# Side-chain choices in a minibinder against ribosomal protein uS15

The target is uS15, a protein of the small ribosomal subunit of Pseudomonas aeruginosa.

Target sequence: MALSVEEKAQIVNEYKQAEGDTGSPEVQVALLSANINKLQDHFKANGKDHHSRRGLIRMVNQRRKLLDYLKGKDVSRYTALIGRLGLRR

Its binding site is a largely helical, arginine-rich surface, which a 91-residue minibinder meets with helices 1 and 4.

Starting binder: SRLERILNELLRIAEFAFETLDAADSLSDGELAGKIRTIYNRLRAAIGGDPELERLKEELEAGEDLKSVLEGFIMFIAPAVLRVDRMIMSQ

Predicted starting complex, target first:
């Protein structure tokens, strides 16, 4: 259910804003999005795992807060990120 | 925006539903049914009519296992949160 080390590294590398970036809004949102997608697939076979469902909803809330922050700080970065996330969905 | 207000309400309803589930074994049937009815009313107000939502309401009123009914509402809320969030990102 959790992202592997390799999956995380790939996402960080794809969304980093500079070398060494592991914590920018883009990286954090991308990691949350990947985790959210994994949990959605999990629920197809484990419909009554409500502990994990609560975690999913909390991750959506966390992602929303980061997106709102980025939009307020730099609308161009926000728009680029949304475009990239839209392609993954 | 309207979609952001809807999402925030759905997130609050979700937390209320999980808190209700945590407390379910310590609530009377009347208390639990009342909290589930509150969840329905808030969902109806937030997103309008939905066949699955109305089916869950029918289960509540038919006197089905209240904890299972609550779990059904929780399973309804999560996809709704994701759908509205995606709509906001598409603006």
């Amino acid at each position: 259910m959790a992202l592997s080390v390799e999956e995380k590294a790939q996402i960080v590398n794809e969304y980093k804003q500079a070398e060494g970036d592991t914590g920018s809004p883009e990286v954090q949102v991308a990691l949350l999005s990947a985790n959210i997608n994994k949990l959605q697939d999990h629920f197809k076979a484990n419909g009554k795992d409500h502990h994990s469902r609560r975690g999913l909803i909390r991750m959506v809330n966390q992602r929303r807060k980061l997106l709102d922050y980025l939009k307020g700080k730099d609308v161009s970065r926000y728009t680029a990120l949304i475009g990239r996330l839209g392609l993954r969905r | 925006s309207r979609l952001e207000r809807i999402l925030n309400e759905l997130l609050r309803i979700a937390e209320f539903a999980f808190e209700t589930l945590d407390a379910a074994d310590s609530l009377s049937d009347g208390e639990l049914a009342g909290k589930i009815r509150t969840i329905y009313n808030r969902l109806r107000a937030a997103i309008g009519g939905d066949p699955e939502l109305e089916r869950l309401k029918e289960e509540l009123e038919a006197g089905e296992d209240l904890k299972s009914v609550l779990e059904g509402f929780i399973m309804f809320i999560a996809p709704a949160v994701l759908r509205v969030d995606r709509m906001i990102m598409s603006q």

The target offers positive charges at K48, R53, R54, R58, R63 and R64, a negative charge at D68, polar groups at H50 and N61, and nonpolar surface at L56, I57, V60 and I82.

All structures and shifts in binding described here are computed, and none is confirmed by experiment. Each round alters the parent sequence, meaning the best design so far.

## Round 1

What does M75D, in binder helix 4, do to binding?

It is predicted to be damaging, and the parent sequence stands. M75 rests against target H50, whereas aspartate forms salt bridges with target K48 and R53. Binder F18 and A78 lose contact with R53, and binder E15 loses its bridge to target R54. The new charge pairs apparently do not repay these losses.

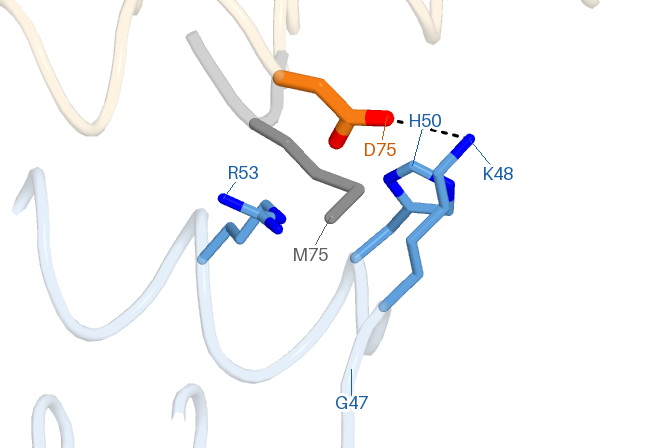
M75D is shown with the old side chain in gray, the new one in orange, and target G47, K48, H50 and R53 in blue. Throughout, dashed lines are the polar contacts of just the one model drawn; the text goes by what most predictions agree on, which may be fewer bonds.

## Round 2

How does E71S, also in helix 4, fare?

It is predicted to be tolerated, without benefit, and is not kept. Serine preserves glutamate's contact with target H50 and adds a hydrogen bond. Such a bond may be worth little when it merely replaces one to water.

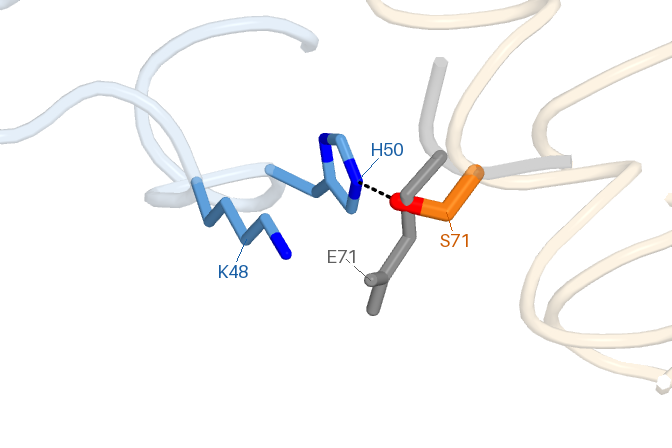
E71S appears beside target K48 and H50.

## Round 3

Does L21H in helix 1 matter?

The variant is level by the score, so leucine stays. Neither side chain contacts the target consistently in this background, which probably explains the indifference.

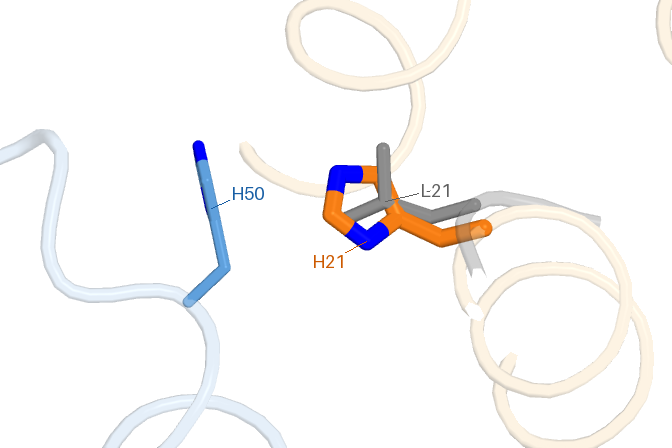
L21H is drawn with target H50.

## Round 4

What follows from F76Y in helix 4?

Predicted binding is essentially unchanged, and F76 remains. Tyrosine adds a hydroxyl, but neither ring has a lasting partner on the target.

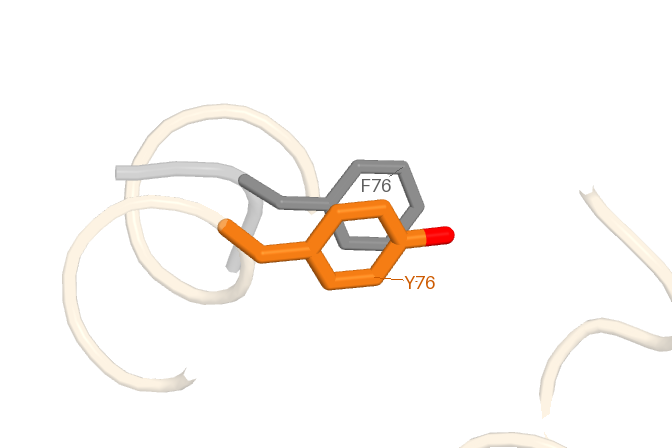
F76Y is shown with no target residue near enough to draw.

## Round 5

What is the effect of A78T in helix 4?

It is expected neither to help nor to hurt, and is set aside. Threonine lies against target R53 just as alanine does, suggesting room for a slightly larger residue. New salt bridges from binder E4 to target R64 and K71 bring no net gain.

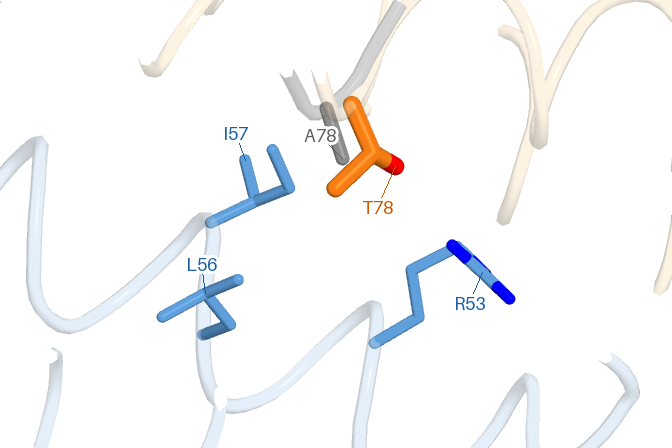
A78T is shown among target R53, L56 and I57.

## Round 6

How does L11K in helix 1 compare with the parent sequence?

It is predicted to bind more tightly and becomes the new parent sequence. Leucine simply touches target N61, while lysine also donates a hydrogen bond to it. A long side chain with a polar tip plausibly suits this amide better, even though binder E15 loses its salt bridge to target R58.

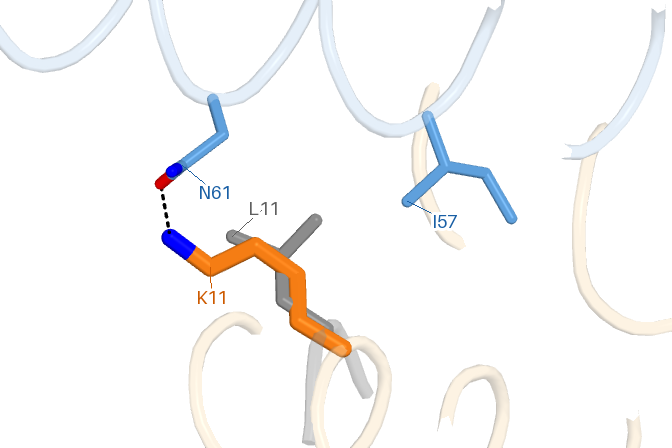
L11K appears with target I57 and N61.

## Round 7

What happens with S90N, near the end of helix 4?

The change is predicted to be neutral and is not adopted. Both small polar residues lack a stable target contact, so there seems little to gain or lose.

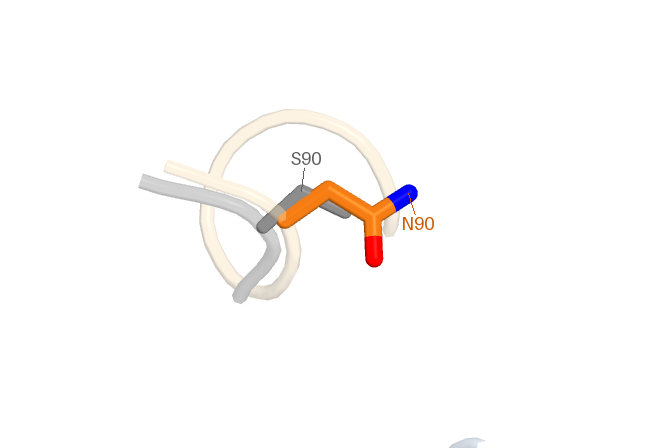
S90N is pictured without target residues, as none lies close enough.

## Round 8

What does A78T/M89I do in helix 4?

The pair is predicted to be tolerated, leaving the parent sequence in place. Binder position 78 shifts from target R53 and I57 to L56. Isoleucine at 89 keeps methionine's contacts with target L67 and I82 and adds L87. Binder V81 leaves target V60, however, so gains and losses may cancel.

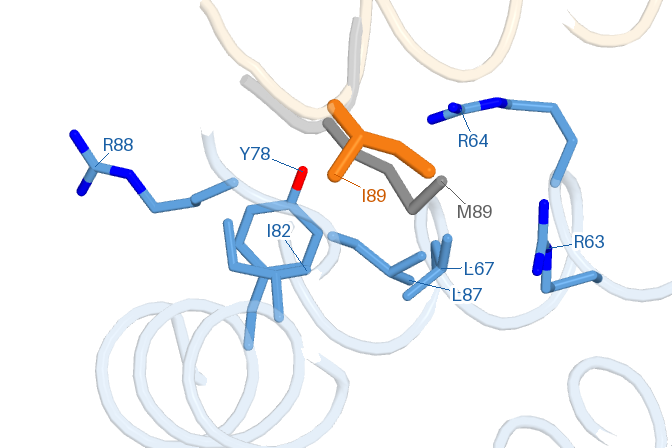
M89I is shown with target residues including L67, I82 and L87.

## Round 9

How does E19D/I88V, which shortens a side chain on each interface helix, perform?

It ties by the score and is not retained. Binder E19 only grazes target R54, whereas aspartate forms a salt bridge with it. Valine at 88 keeps isoleucine's contact with target R64. Binder E15 and D22 already pair with R54, so another acid may be redundant.

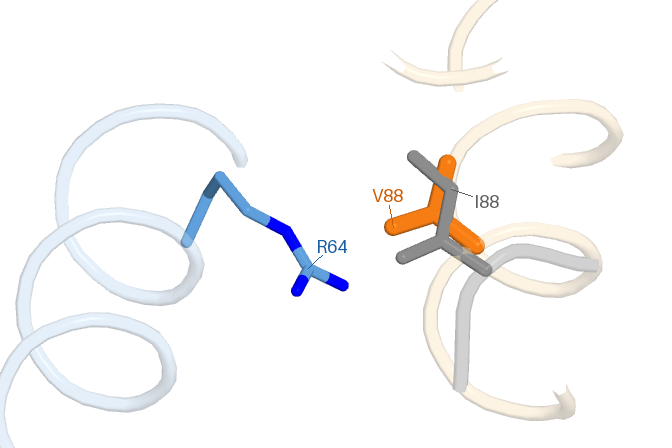
I88V is drawn next to target R64.

## Round 10

What comes of combining K11F/M89I?

The pair is predicted to be advantageous, and both changes enter the parent sequence. Phenylalanine gives up lysine's hydrogen bond but spreads across target I57, V60 and N61. Binder position 89 keeps target I82 and trades L67 for L87 and R88, while binder E15 regains its bridge to target R58.

Because M89I brings no gain in round 8, the ring's coverage of nonpolar surface is the likelier cause, though neither change is tested alone. Lysine and phenylalanine may each offer something leucine lacks here: a hydrogen bond or a broader contact.

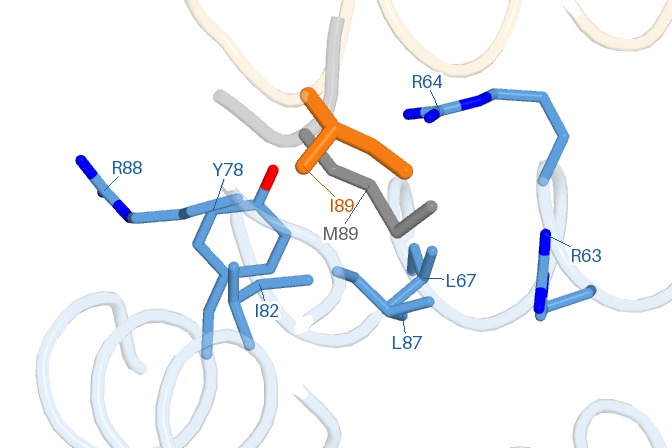
M89I appears with target residues including L67, I82, L87 and R88.

## Round 11

How does E71S behave in this background?

It is again predicted to be neutral, and glutamate stays. Serine once more adds a hydrogen bond to the existing contact with target H50, while binder L82 loses touch with target Q40.

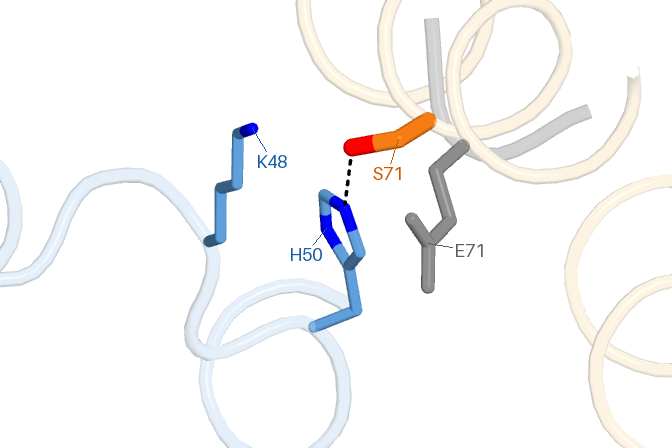
E71S is pictured near target K48 and H50.

## Round 12

What difference does A78S make?

It is predicted to be tolerated but is not carried forward. Serine retains alanine's contacts with target R53 and I57 and hydrogen bonds to R53. The cost of removing water from the hydroxyl may offset that bond.

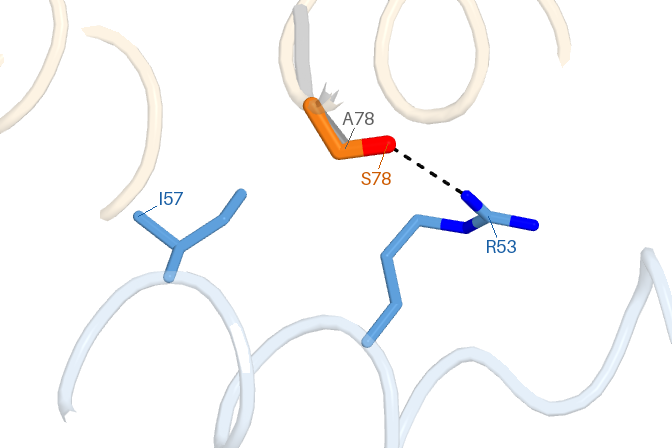
A78S is shown with target R53 and I57.

## Round 13

What does I74R in helix 4 bring?

It is expected to hurt badly and is discarded. Isoleucine sits against target H50, and arginine adds hydrogen bonds to that residue's side chain and backbone. Yet binder F18 loses target H50 and R53, and binder L7 loses target R64. A long cation beside an already positive surface probably disturbs the surrounding fit.

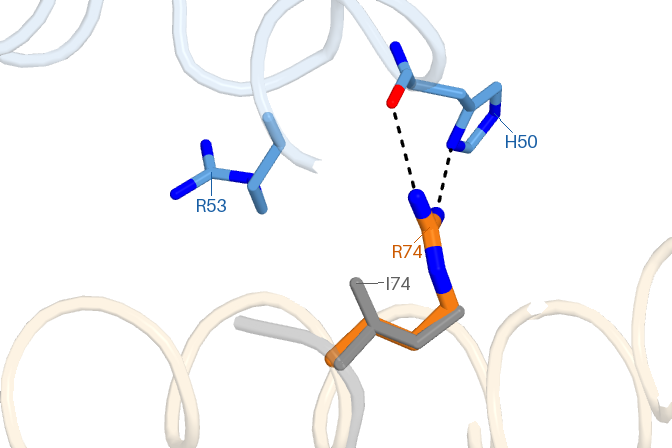
I74R is drawn alongside target H50 and R53.

## Round 14

Where does R86L/I88Y, in helix 4, rank?

It is about equal by the score, so neither change is kept. Leucine removes a like-charge encounter with target R89 and touches target L87. Tyrosine keeps isoleucine's contact with target R64 and hydrogen bonds to target D68. Binder D85 loses its salt bridge to R64, which may balance these gains.

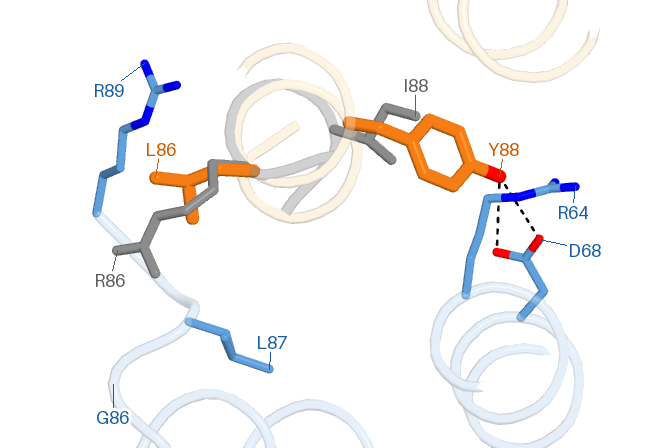
R86L/I88Y appears with target R64, D68, G86, L87 and R89.

## Round 15

What results from the charge reversal E4K in helix 1?

It is slightly superior by the score and joins the parent sequence. Glutamate places a negative charge near target D68, whereas lysine forms a salt bridge with it. Repulsion becomes attraction, with a benefit that is perhaps small because water screens the charges.

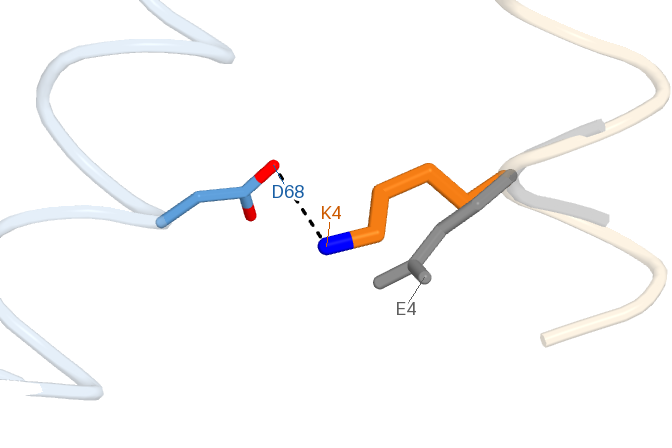
E4K is shown beside target D68.

## Round 16

How does the design respond to L21N/I88W?

It is predicted to bind more weakly, and the parent sequence is retained. Binder L21 now touches target H50, a contact asparagine does not hold. Tryptophan extends position 88 from target R64 to L67 and D68. Meanwhile, binder F18 loses target H50 and R53, and binder D85 loses its bridge to R64.

That bridge also disappears in round 14 without a net penalty, which points toward the losses around H50, but neither change can be blamed alone.

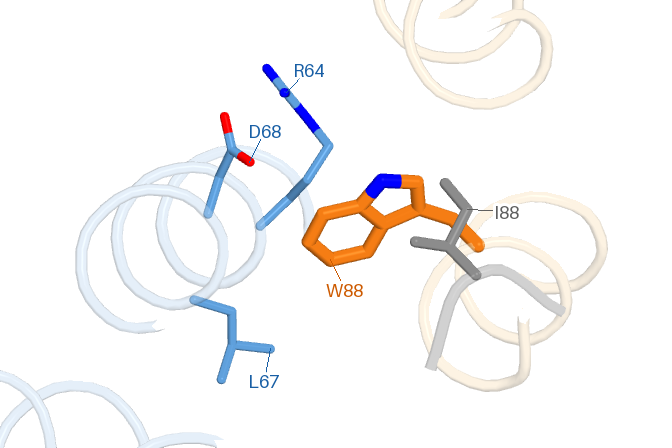
I88W is drawn with target R64, L67 and D68.

## What the target asks of a binder

The best design carries E4K/L11F/M89I and is predicted to bind far more tightly than the start, with a confidently modelled interface.

Final binder: SRLKRILNELFRIAEFAFETLDAADSLSDGELAGKIRTIYNRLRAAIGGDPELERLKEELEAGEDLKSVLEGFIMFIAPAVLRVDRMIISQ

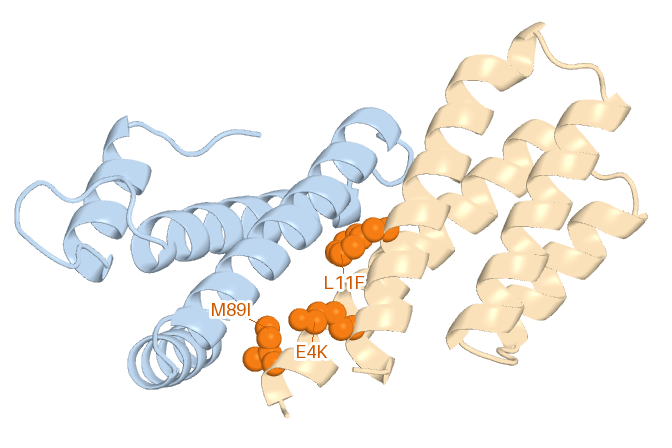
The whole complex shows the target in pale blue and the binder in pale orange, with the E4K/L11F/M89I side chains as orange spheres.

On binder helix 1, the predictions favor a nonpolar center flanked by complementary charges. F11 covers target I57, V60 and N61, A14 meets I57, and F18 spans H50, R53, R54 and I57. The binder acids E15 and D22 pair with target R54, E15 also reaches R58, and lysine at position 4 is modestly preferred opposite target D68.

On helix 4, they favor nonpolar I74 and M75 against target H50, and a small residue at 78. The hydrophobic binder residues V81 and I89 meet target V60 and I82, respectively, while binder D85 bridges target R63 and R64. Binder positions 71, 76 and 90 accept the substitutions tried.

The predictions disfavor the charged replacements tried at binder positions 74 and 75 and, more broadly, disruption around target H50 and R53. Every variant that ranks worse loses the contact between binder F18 and target R53, and added hydrogen bonds or salt bridges do not rescue any of them.